# Greasy cleft, charged rim: a minibinder on aldoxime dehydratase

## The site and the starting design

The target is aldoxime dehydratase from Pseudomonadota, a heme enzyme that converts aldoximes to nitriles. The site poses a mixed problem. A cluster of phenylalanines on one helix wants to be buried under greasy side chains, an exposed strand edge offers backbone hydrogen bonds to any strand laid beside it, and acidic residues around both punish a binder that ignores charge. One small protein has to satisfy all three.

Target sequence: MVRGHDNLTLIRSGQDWVEAGEEERALYFNEMLPPLQDGMDFLRDEGQALGCYSNRFVRNIDLDGNLLDIAYDIGHWRSLDKLERWAESHPTHLRIFTTFFRVIGGLSKLRLYHEVSVSDGSQQLFEYLNCHPQTGMLRDAVP

Starting binder, 65 residues: MPILPFLEMVKQMRKKAEENGDDDNGGVRRYPVPISFSDDADDEVAENLELYLKYAEMYMKKIEQ

The target's phenylalanine cluster is Phe97, Phe100 and Phe101, with Ile96 and Ile104 nearby. Its open strand runs from Arg111 to Ser119, and its acidic residues include Glu84, Glu88, Glu115 and Asp120. The binder meets the strand with its own residues 28 to 36, while its N-terminal loop and two helices cover the greasy surface. Everything below, structures and outcomes alike, is a model's opinion of the interface and not a laboratory measurement.

## The pairing strand

The first candidate is R30T. Arg30 sits on the binder's strand and makes only glancing contact with the target's Glu115, Val116 and Ser117. Relative to the current lead, here the starting design, the predicted affinity is neither raised nor lowered. Thr30 rests against Glu115 and hydrogen-bonds to Ser117. The new bond probably just offsets what little the long arginine contributed. The lead keeps Arg30.

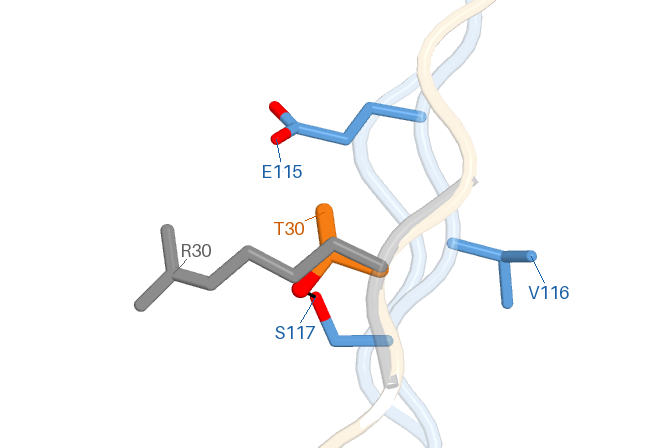
Close-up of R30T, with the old side chain gray, the new one orange and the target's Glu115, Val116 and Ser117 blue. Each close-up shows one of several predicted models, with close polar atoms joined by dashes; a bond that most other predictions lack is treated as absent in the text.

R30V tries a greasy side chain at the same place, again replacing an arginine with only slight contacts. For the binder in complex with the target, this is predicted to be an affinity-neutral change. Val30 lies against the target's Glu115, while the binder's neighboring Pro32 loses its own contact there. One contact seems to be traded for another, and Arg30 stays.

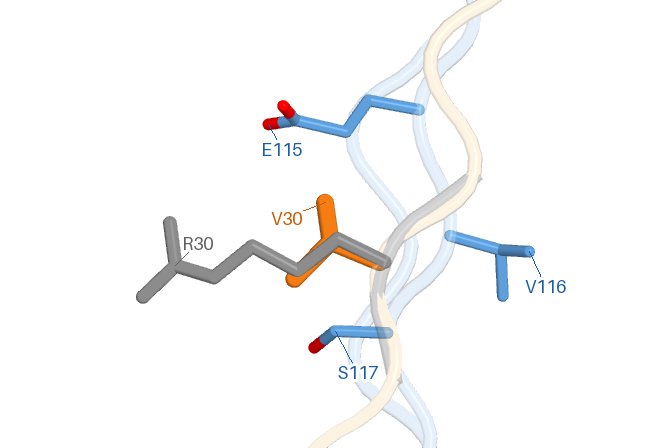
Close-up of R30V beside the target's Glu115, Val116 and Ser117.

## The N-terminal loop and the first helix

P2A changes the loop just before the binder's first helix, where Pro2 touches the target's Ile96, Phe97 and Phe100. The edit renders the binder more potent at binding the target, by the model's prediction. Ala2 keeps Phe97 and Phe100 but gives up Ile96. The binder's Met1 shifts: its backbone now hydrogen-bonds to Ser13 and its side chain reaches Leu36 and Phe100, at the cost of Tyr28 and Leu112. Alanine is smaller than proline and leaves the backbone freer, which may be what lets Met1 resettle. Ala2 is carried forward.

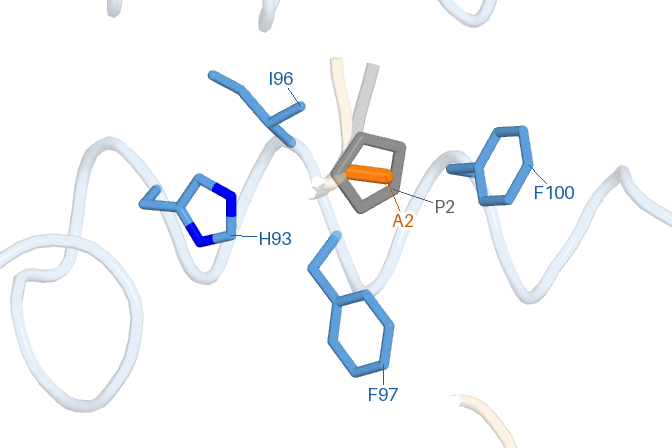
Close-up of P2A near the target's His93, Ile96, Phe97 and Phe100.

The next candidate combines L4D, L7M and K11Q along the first helix. In the current lead, Leu4 covers the target's Ala87 and Glu88, Leu7 covers Leu83 and Glu84, and Lys11 forms a salt bridge with Glu88. For this triple variant, the predicted strength of binding shrinks drastically. The model finds no placement it trusts, so there are no new contacts to read. Two of the edits make the binder's charge less favorable near Glu88, one by adding a negative group and one by removing a positive one, and that is a plausible cause. The three edits cannot be separated, and the lead is unchanged.

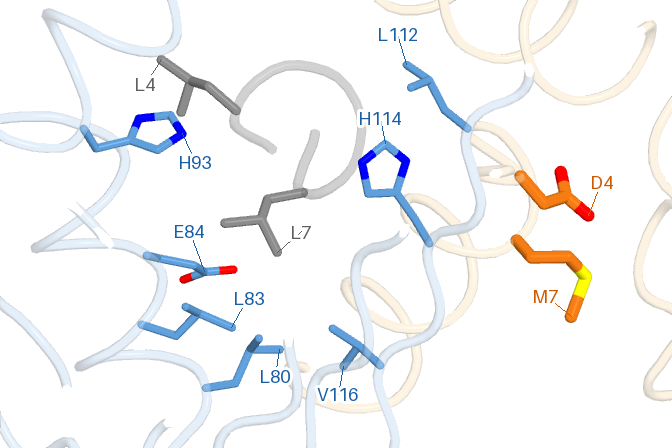
Close-up of L4D and L7M, with the variant laid onto the earlier design's pose, near the target's Leu83, Glu84 and His93.

## The second helix and the N-terminal loop

Y59W swaps one aromatic for a larger one on the binder's second helix, where Tyr59 rests on the target's Phe97. Set against the current lead, the variant is predicted to be an equivalent binder. Trp59 keeps Phe97 and adds Glu88, while the binder's Leu4 gains His93 and Val10 gains Val116. Why these extra contacts bring no predicted benefit is not clear from the structure. Tyr59 remains.

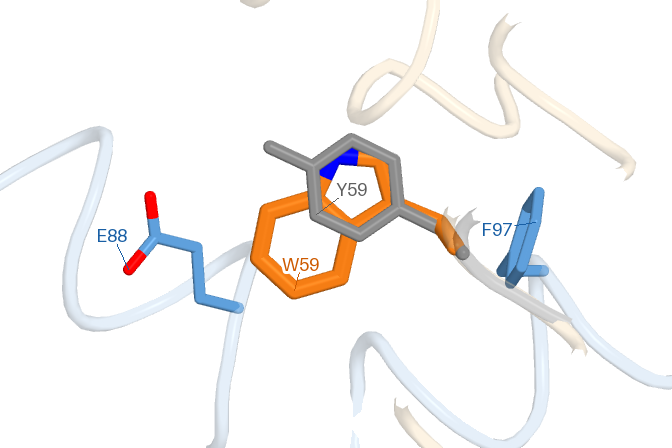
Close-up of Y59W against the target's Glu88 and Phe97.

A2E returns to the loop, where the lead's Ala2 touches the target's Phe97 and Phe100. In this variant, the predicted interaction with the target is weakened. Glu2 actually touches more, reaching Ile96 as well as both phenylalanines. Met1 gains side-chain contact with His114 but loses Phe100 and a backbone hydrogen bond to His114. A negative charge is probably a poor companion for such a greasy surface, whatever the number of neighbors. Ala2 stays.

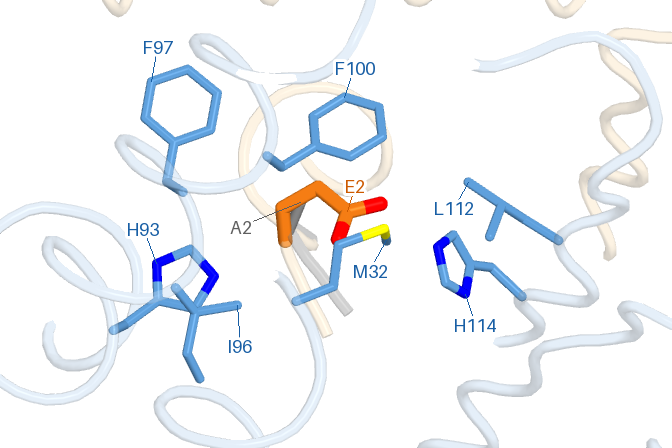
Close-up of A2E near the target's Ile96, Phe97 and Phe100.

## The paired strands and the helices behind them

Consider R14K, Y31K and P34V together. On the binder's first helix, Arg14 lies on the target's Leu80. On its strand, Tyr31 covers Val116 and pairs with it through the backbone, while Pro34 only grazes Leu112. Relative to the current lead, the predicted affinity is lowered. Val34 gains Tyr113, but Lys14 merely brushes Leu80 and Lys31 holds no steady contact. The backbone bond between the binder's Gly27 and the target's Asp120 also goes. Replacing an aromatic with a charged chain beside Val116 is a likely contributor, though the edits are not isolated. None is kept.

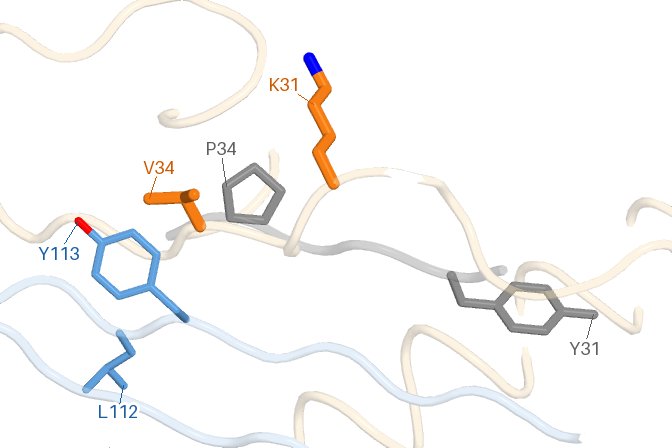
Close-up of Y31K and P34V, with the old binder laid onto the new pose, near the target's Leu112 and Tyr113.

F6V, Y31Q and I35Y come as another set. Phe6, on the first helix, covers the target's His114, Glu115 and Val116; Tyr31 covers and pairs with Val116; Ile35 pairs with Leu112 through its backbone. For the binder in complex with the target, this is predicted to be a severely affinity-reducing change. No reliable pose emerges, so the new contacts are unknown. Two of the edits remove aromatic rings from around Val116, which may matter, but blame cannot be divided. The lead stands.

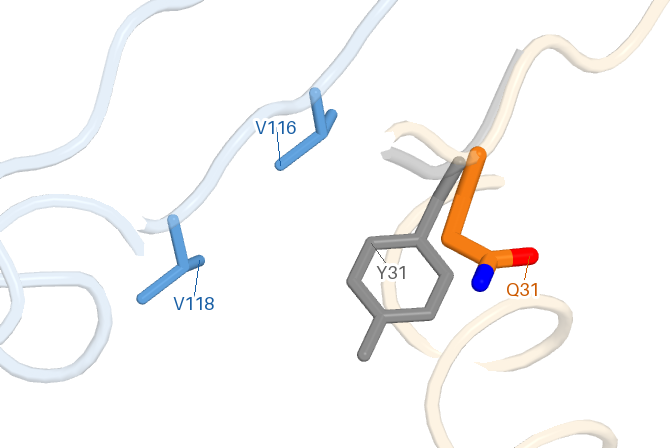
Close-up of Y31Q near the target's Val116 and Val118.

P32Y, A56F and Y59V touch both the strand and the second helix. Pro32 leans on the target's Glu115, Ala56 nestles against Phe97 and Phe101, and Tyr59 rests on Phe97. Together they render the binder less potent at binding the target, as predicted. Tyr32 adds Tyr113, Phe56 adds Phe100, and Val59 keeps Phe97. However, the binder's Leu53 lets go of Ile104 and its Met60 lets go of Thr98. Phenylalanine is much bulkier than alanine and may push the helix's other residues out of place. All three positions revert.

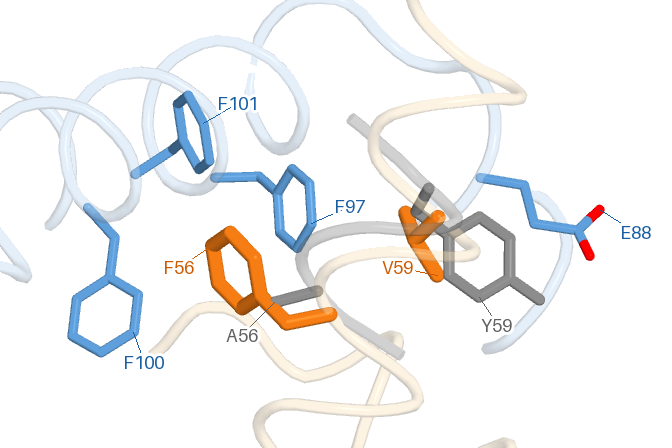
Close-up of A56F and Y59V against the target's Phe97, Phe100 and Phe101.

## The loop after the strand, and the second helix

S38T adds a methyl group in the loop that follows the binder's strand, where Ser38 has only faint contact with the target's Ser108 and Lys109. For this variant, the predicted strength of binding persists. Thr38 sits more firmly against Lys109, and Met1 picks up Tyr28. The change in size is small, which fits a small effect. Ser38 is retained.

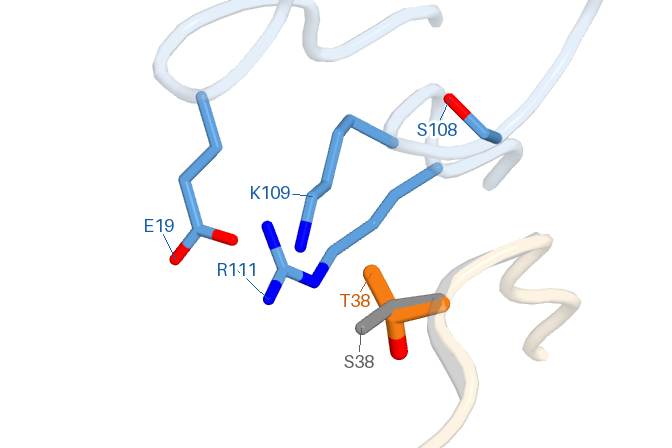
Close-up of S38T near the target's Ser108, Lys109 and Arg111.

M60Y places an aromatic on the second helix, where Met60 covers the target's Phe97, Thr98 and Phe101. Set against the current lead, the variant is an equivalent binder in the model's prediction. Tyr60 touches the same three residues, and the binder's Ile63 gains Thr98. Both side chains are large and can cover a greasy surface, so the swap plausibly costs little. Met60 stays in the lead.

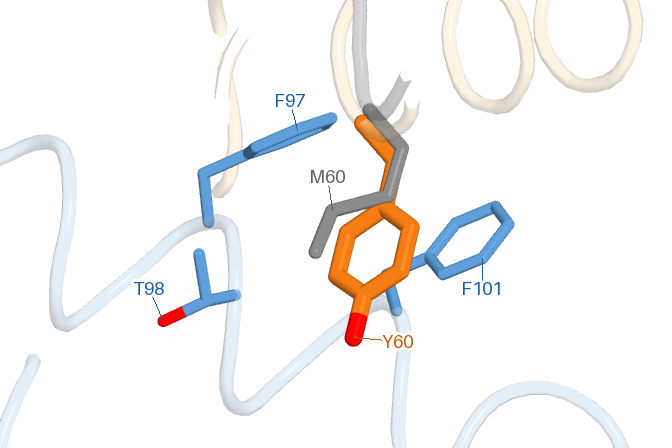
Close-up of M60Y against the target's Phe97, Thr98 and Phe101.

## The face of the first helix

L4M, P5W and E57I form the next candidate. Leu4 covers the target's Ala87 and Glu88, Pro5 sits on Phe97, and Glu57, on the second helix, only skims Phe101. In this variant, the predicted interaction with the target is weakened severely. The model offers no dependable pose. Tryptophan is far larger than proline and may not fit at position 5, but the other two edits could share the blame. The lead does not change.

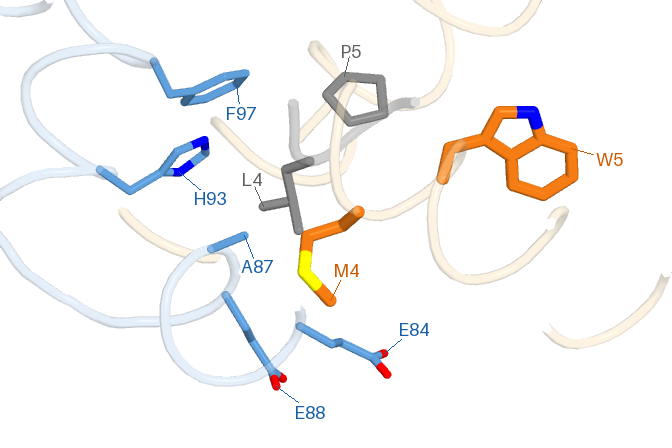
Close-up of L4M and P5W near the target's Ala87, Glu88 and Phe97.

Consider A2V, P5Y and P32I. In the lead, Ala2 touches the target's Phe97 and Phe100, Pro5 touches Phe97, and Pro32 touches Glu115. Relative to that lead, the predicted affinity is lowered by a wide margin. Again there is no trustworthy pose to inspect. All three replacements are bulkier than what they replace, so crowding is a reasonable suspicion, without showing which edit matters most. None is adopted.

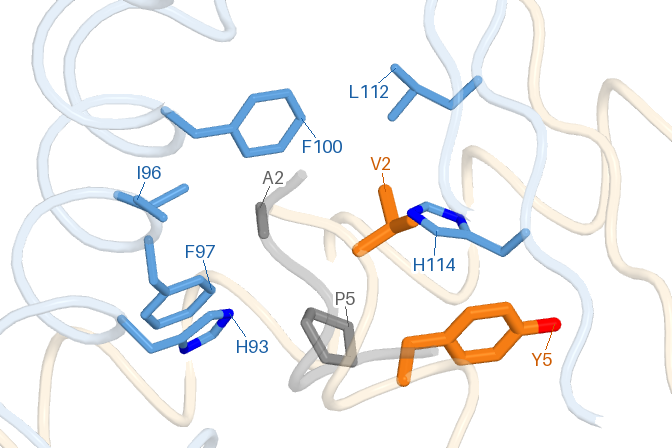
Close-up of A2V and P5Y, with the variant laid onto the earlier design's pose, near the target's Ile96, Phe97 and Phe100.

L7V is a single edit on the first helix, where Leu7 covers the target's Leu83 and Glu84. For the binder in complex with the target, it is predicted to be an affinity-reducing change. Val7 keeps both contacts and even adds Leu80, so the loss does not show at the position itself. Elsewhere, the binder's Glu8 now lies close to the target's Glu84, and this pairing of like charges may be part of the cost. Leu7 is kept.

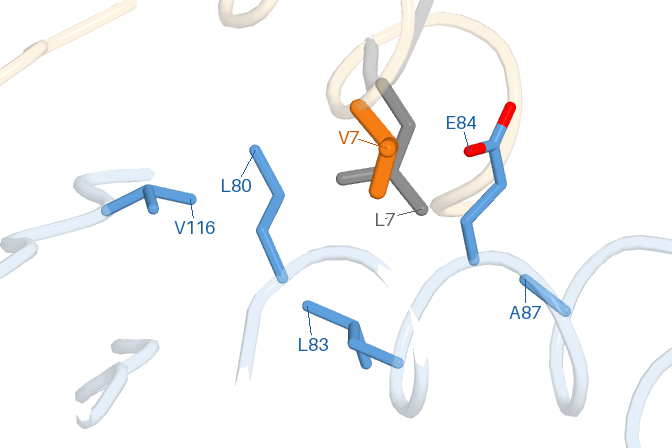
Close-up of L7V near the target's Leu80, Leu83 and Glu84.

## The ends of the strand and the charged rim

G27H, F37L and Y52L alter both ends of the binder's strand and its second helix. Gly27 pairs with the target's Asp120 through the backbone. Phe37 fills a pocket formed by Phe100, Ile104, Leu107, Ser108 and Leu110, and also pairs with Leu110. Tyr52 lies on Phe100. This set renders the binder far less potent at binding the target, by prediction. Leu37 keeps its pairing but loses Phe100 and Ile104, His27 loses its backbone bond, and Leu52 still touches Phe100. Leucine, lacking the aromatic ring, probably fills the pocket less well, though His27 may matter too. The lead holds.

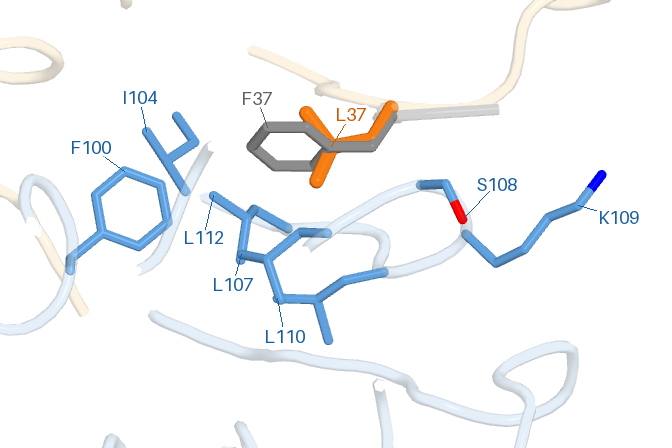
Close-up of F37L in the pocket formed by the target's Phe100, Ile104, Leu107 and Leu110.

K11R, R30T and P32R come together. Lys11 has its salt bridge with the target's Glu88, Arg30 makes slight contact around Val116, and Pro32 rests on Glu115. For this variant, the predicted strength of binding grows. Arg11 bridges both Glu84 and Glu88, Arg32 forms a salt bridge with Glu115, and Thr30 again hydrogen-bonds to Ser117. The binder's Arg29 gives up its salt bridge with Asp120. Better-placed positive charge beside acidic residues is the likely reason. R30T alone made little predicted difference earlier, but K11R and P32R are not separated. All three edits are carried forward.

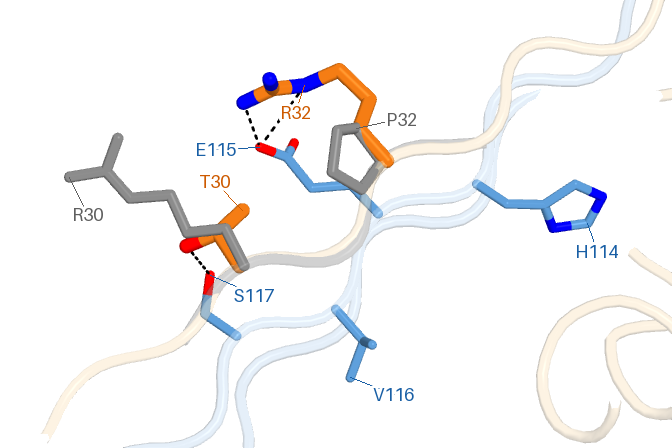
Close-up of R30T and P32R near the target's Glu115, Val116 and Ser117.

L7F, F37Q and D40N follow. Leu7 covers the target's Leu83 and Glu84, Phe37 fills its pocket, now touching Leu112 too, and Asp40 hardly meets Lys109. Set against the current lead, the variant is predicted to be a much weaker binder. Phe7 spreads onto Leu80 and Ala87, but Gln37 retains only Ser108 and loses the backbone pairing with Leu110, while Asn40 has no steady contact. A polar side chain is probably ill suited to the greasy pocket, although L7F could also contribute. The lead keeps its residues.

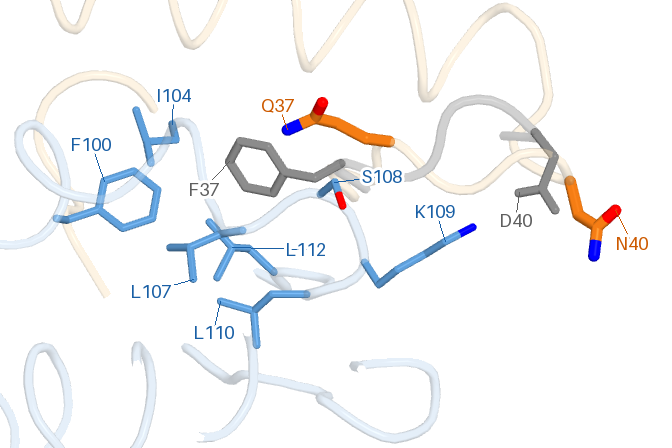
Close-up of F37Q and D40N near the target's Phe100, Ile104, Ser108 and Lys109.

L4K, P34F and S36D change the first helix and the strand. Leu4 covers the target's Ala87 and Glu88, Pro34 grazes Leu112, and Ser36 lightly meets Leu110 and Arg111. In this variant, the predicted interaction with the target is strengthened. Lys4 forms a salt bridge with Glu88, Phe34 covers Arg111 and Tyr113, and Asp36 lies against Arg111. Tyr59's side chain also hydrogen-bonds to the backbone of Ala87. In exchange, Arg11 loses its bridge to Glu88. Opposite charges meeting at Glu88 probably help, but the three edits share the credit. All are carried forward.

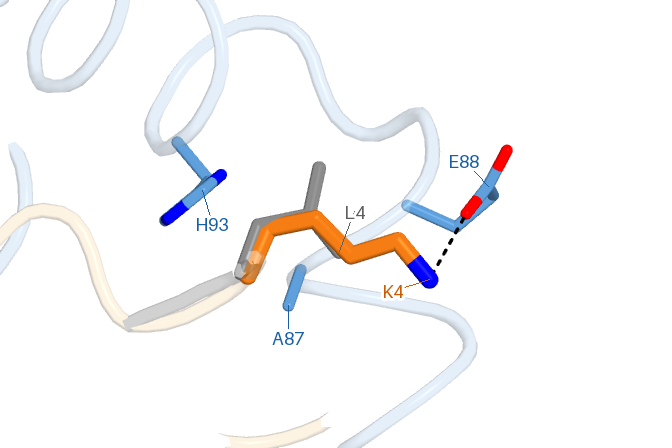
Close-up of L4K near the target's Ala87, Glu88 and His93.

Consider D24N, F37E and L53Y. Asp24, in a loop, has no steady contact with the target; Phe37 fills its pocket; Leu53, on the second helix, covers Ile104. Relative to the current lead, the predicted affinity is lowered. Asn24 gains a hydrogen bond to Asp120 and Tyr53 keeps Ile104, but Glu37 holds only Ser108 and loses the pairing with Leu110. A charged group is probably a poor filling for this pocket, though the edits were not tested apart. The lead is unchanged.

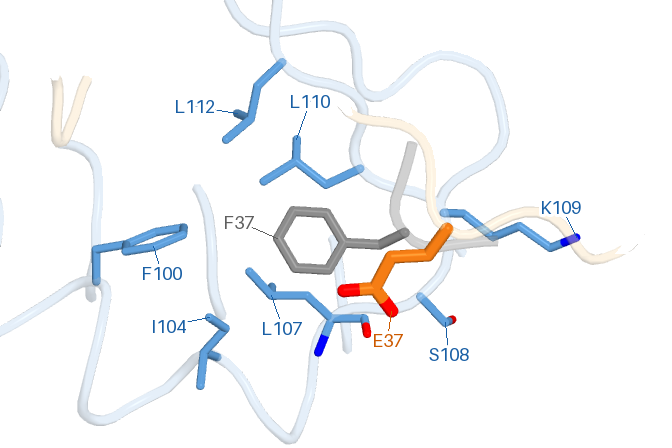
Close-up of F37E near the target's Phe100, Ile104, Leu107 and Leu110.

## The design that emerges

The overall best is the candidate that brought in Lys4, Phe34 and Asp36. Added to the earlier gains, it differs from the start by P2A, L4K, K11R, R30T, P32R, P34F and S36D, and it is predicted to bind far better than the starting design.

Final binder: MAIKPFLEMVRQMRKKAEENGDDDNGGVRTYRVFIDFSDDADDEVAENLELYLKYAEMYMKKIEQ

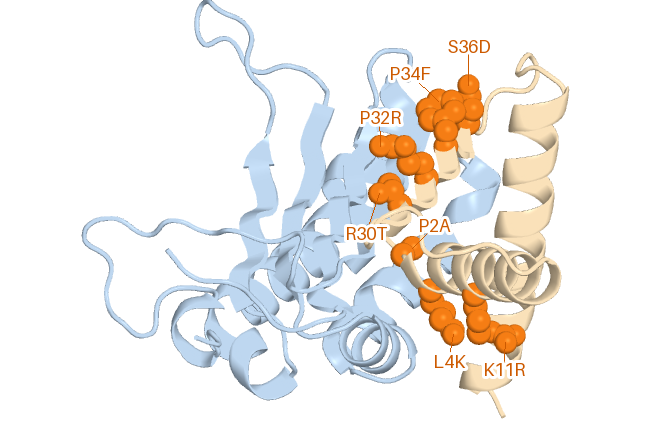
The whole final complex, with the target pale blue, the binder pale orange and the side chains that differ from the start shown as orange spheres.

## What this target wants from a binder

The predictions favor a small residue at binder position 2, beside the target's Phe97 and Phe100. Alanine beats proline and glutamate in single edits, and valine appears only in a losing set. At position 5, proline is the safe choice, since both bulky aromatics tried there sit in sets that fare badly. Leucine is favored at position 7: valine alone is worse, and methionine and phenylalanine appear only in losing combinations.

Position 37 calls for a large aromatic. Leucine, glutamine and glutamate all appear in weaker candidates, and each loses contact with Phe100 and Ile104. Tyr31 likewise looks worth keeping over Val116, though its replacements were never tested alone. On the second helix, aromatic or large greasy side chains suit positions 59 and 60, where Y59W and M60Y are neutral.

Around the rim, the predictions favor positive charge facing acid: lysine at 4 near Glu88, arginine at 11 near Glu84 and Glu88, and arginine at 32 by Glu115. Phenylalanine at 34 and aspartate at 36, near Arg111, belong to a winning set, but their separate worth is unknown. Position 30 is forgiving.

What to avoid is negative or polar groups against the phenylalanine cluster, extra bulk where the fit is close, and the habit of counting contacts, since A2E and L7V each gain a neighbor and are still predicted to bind less well.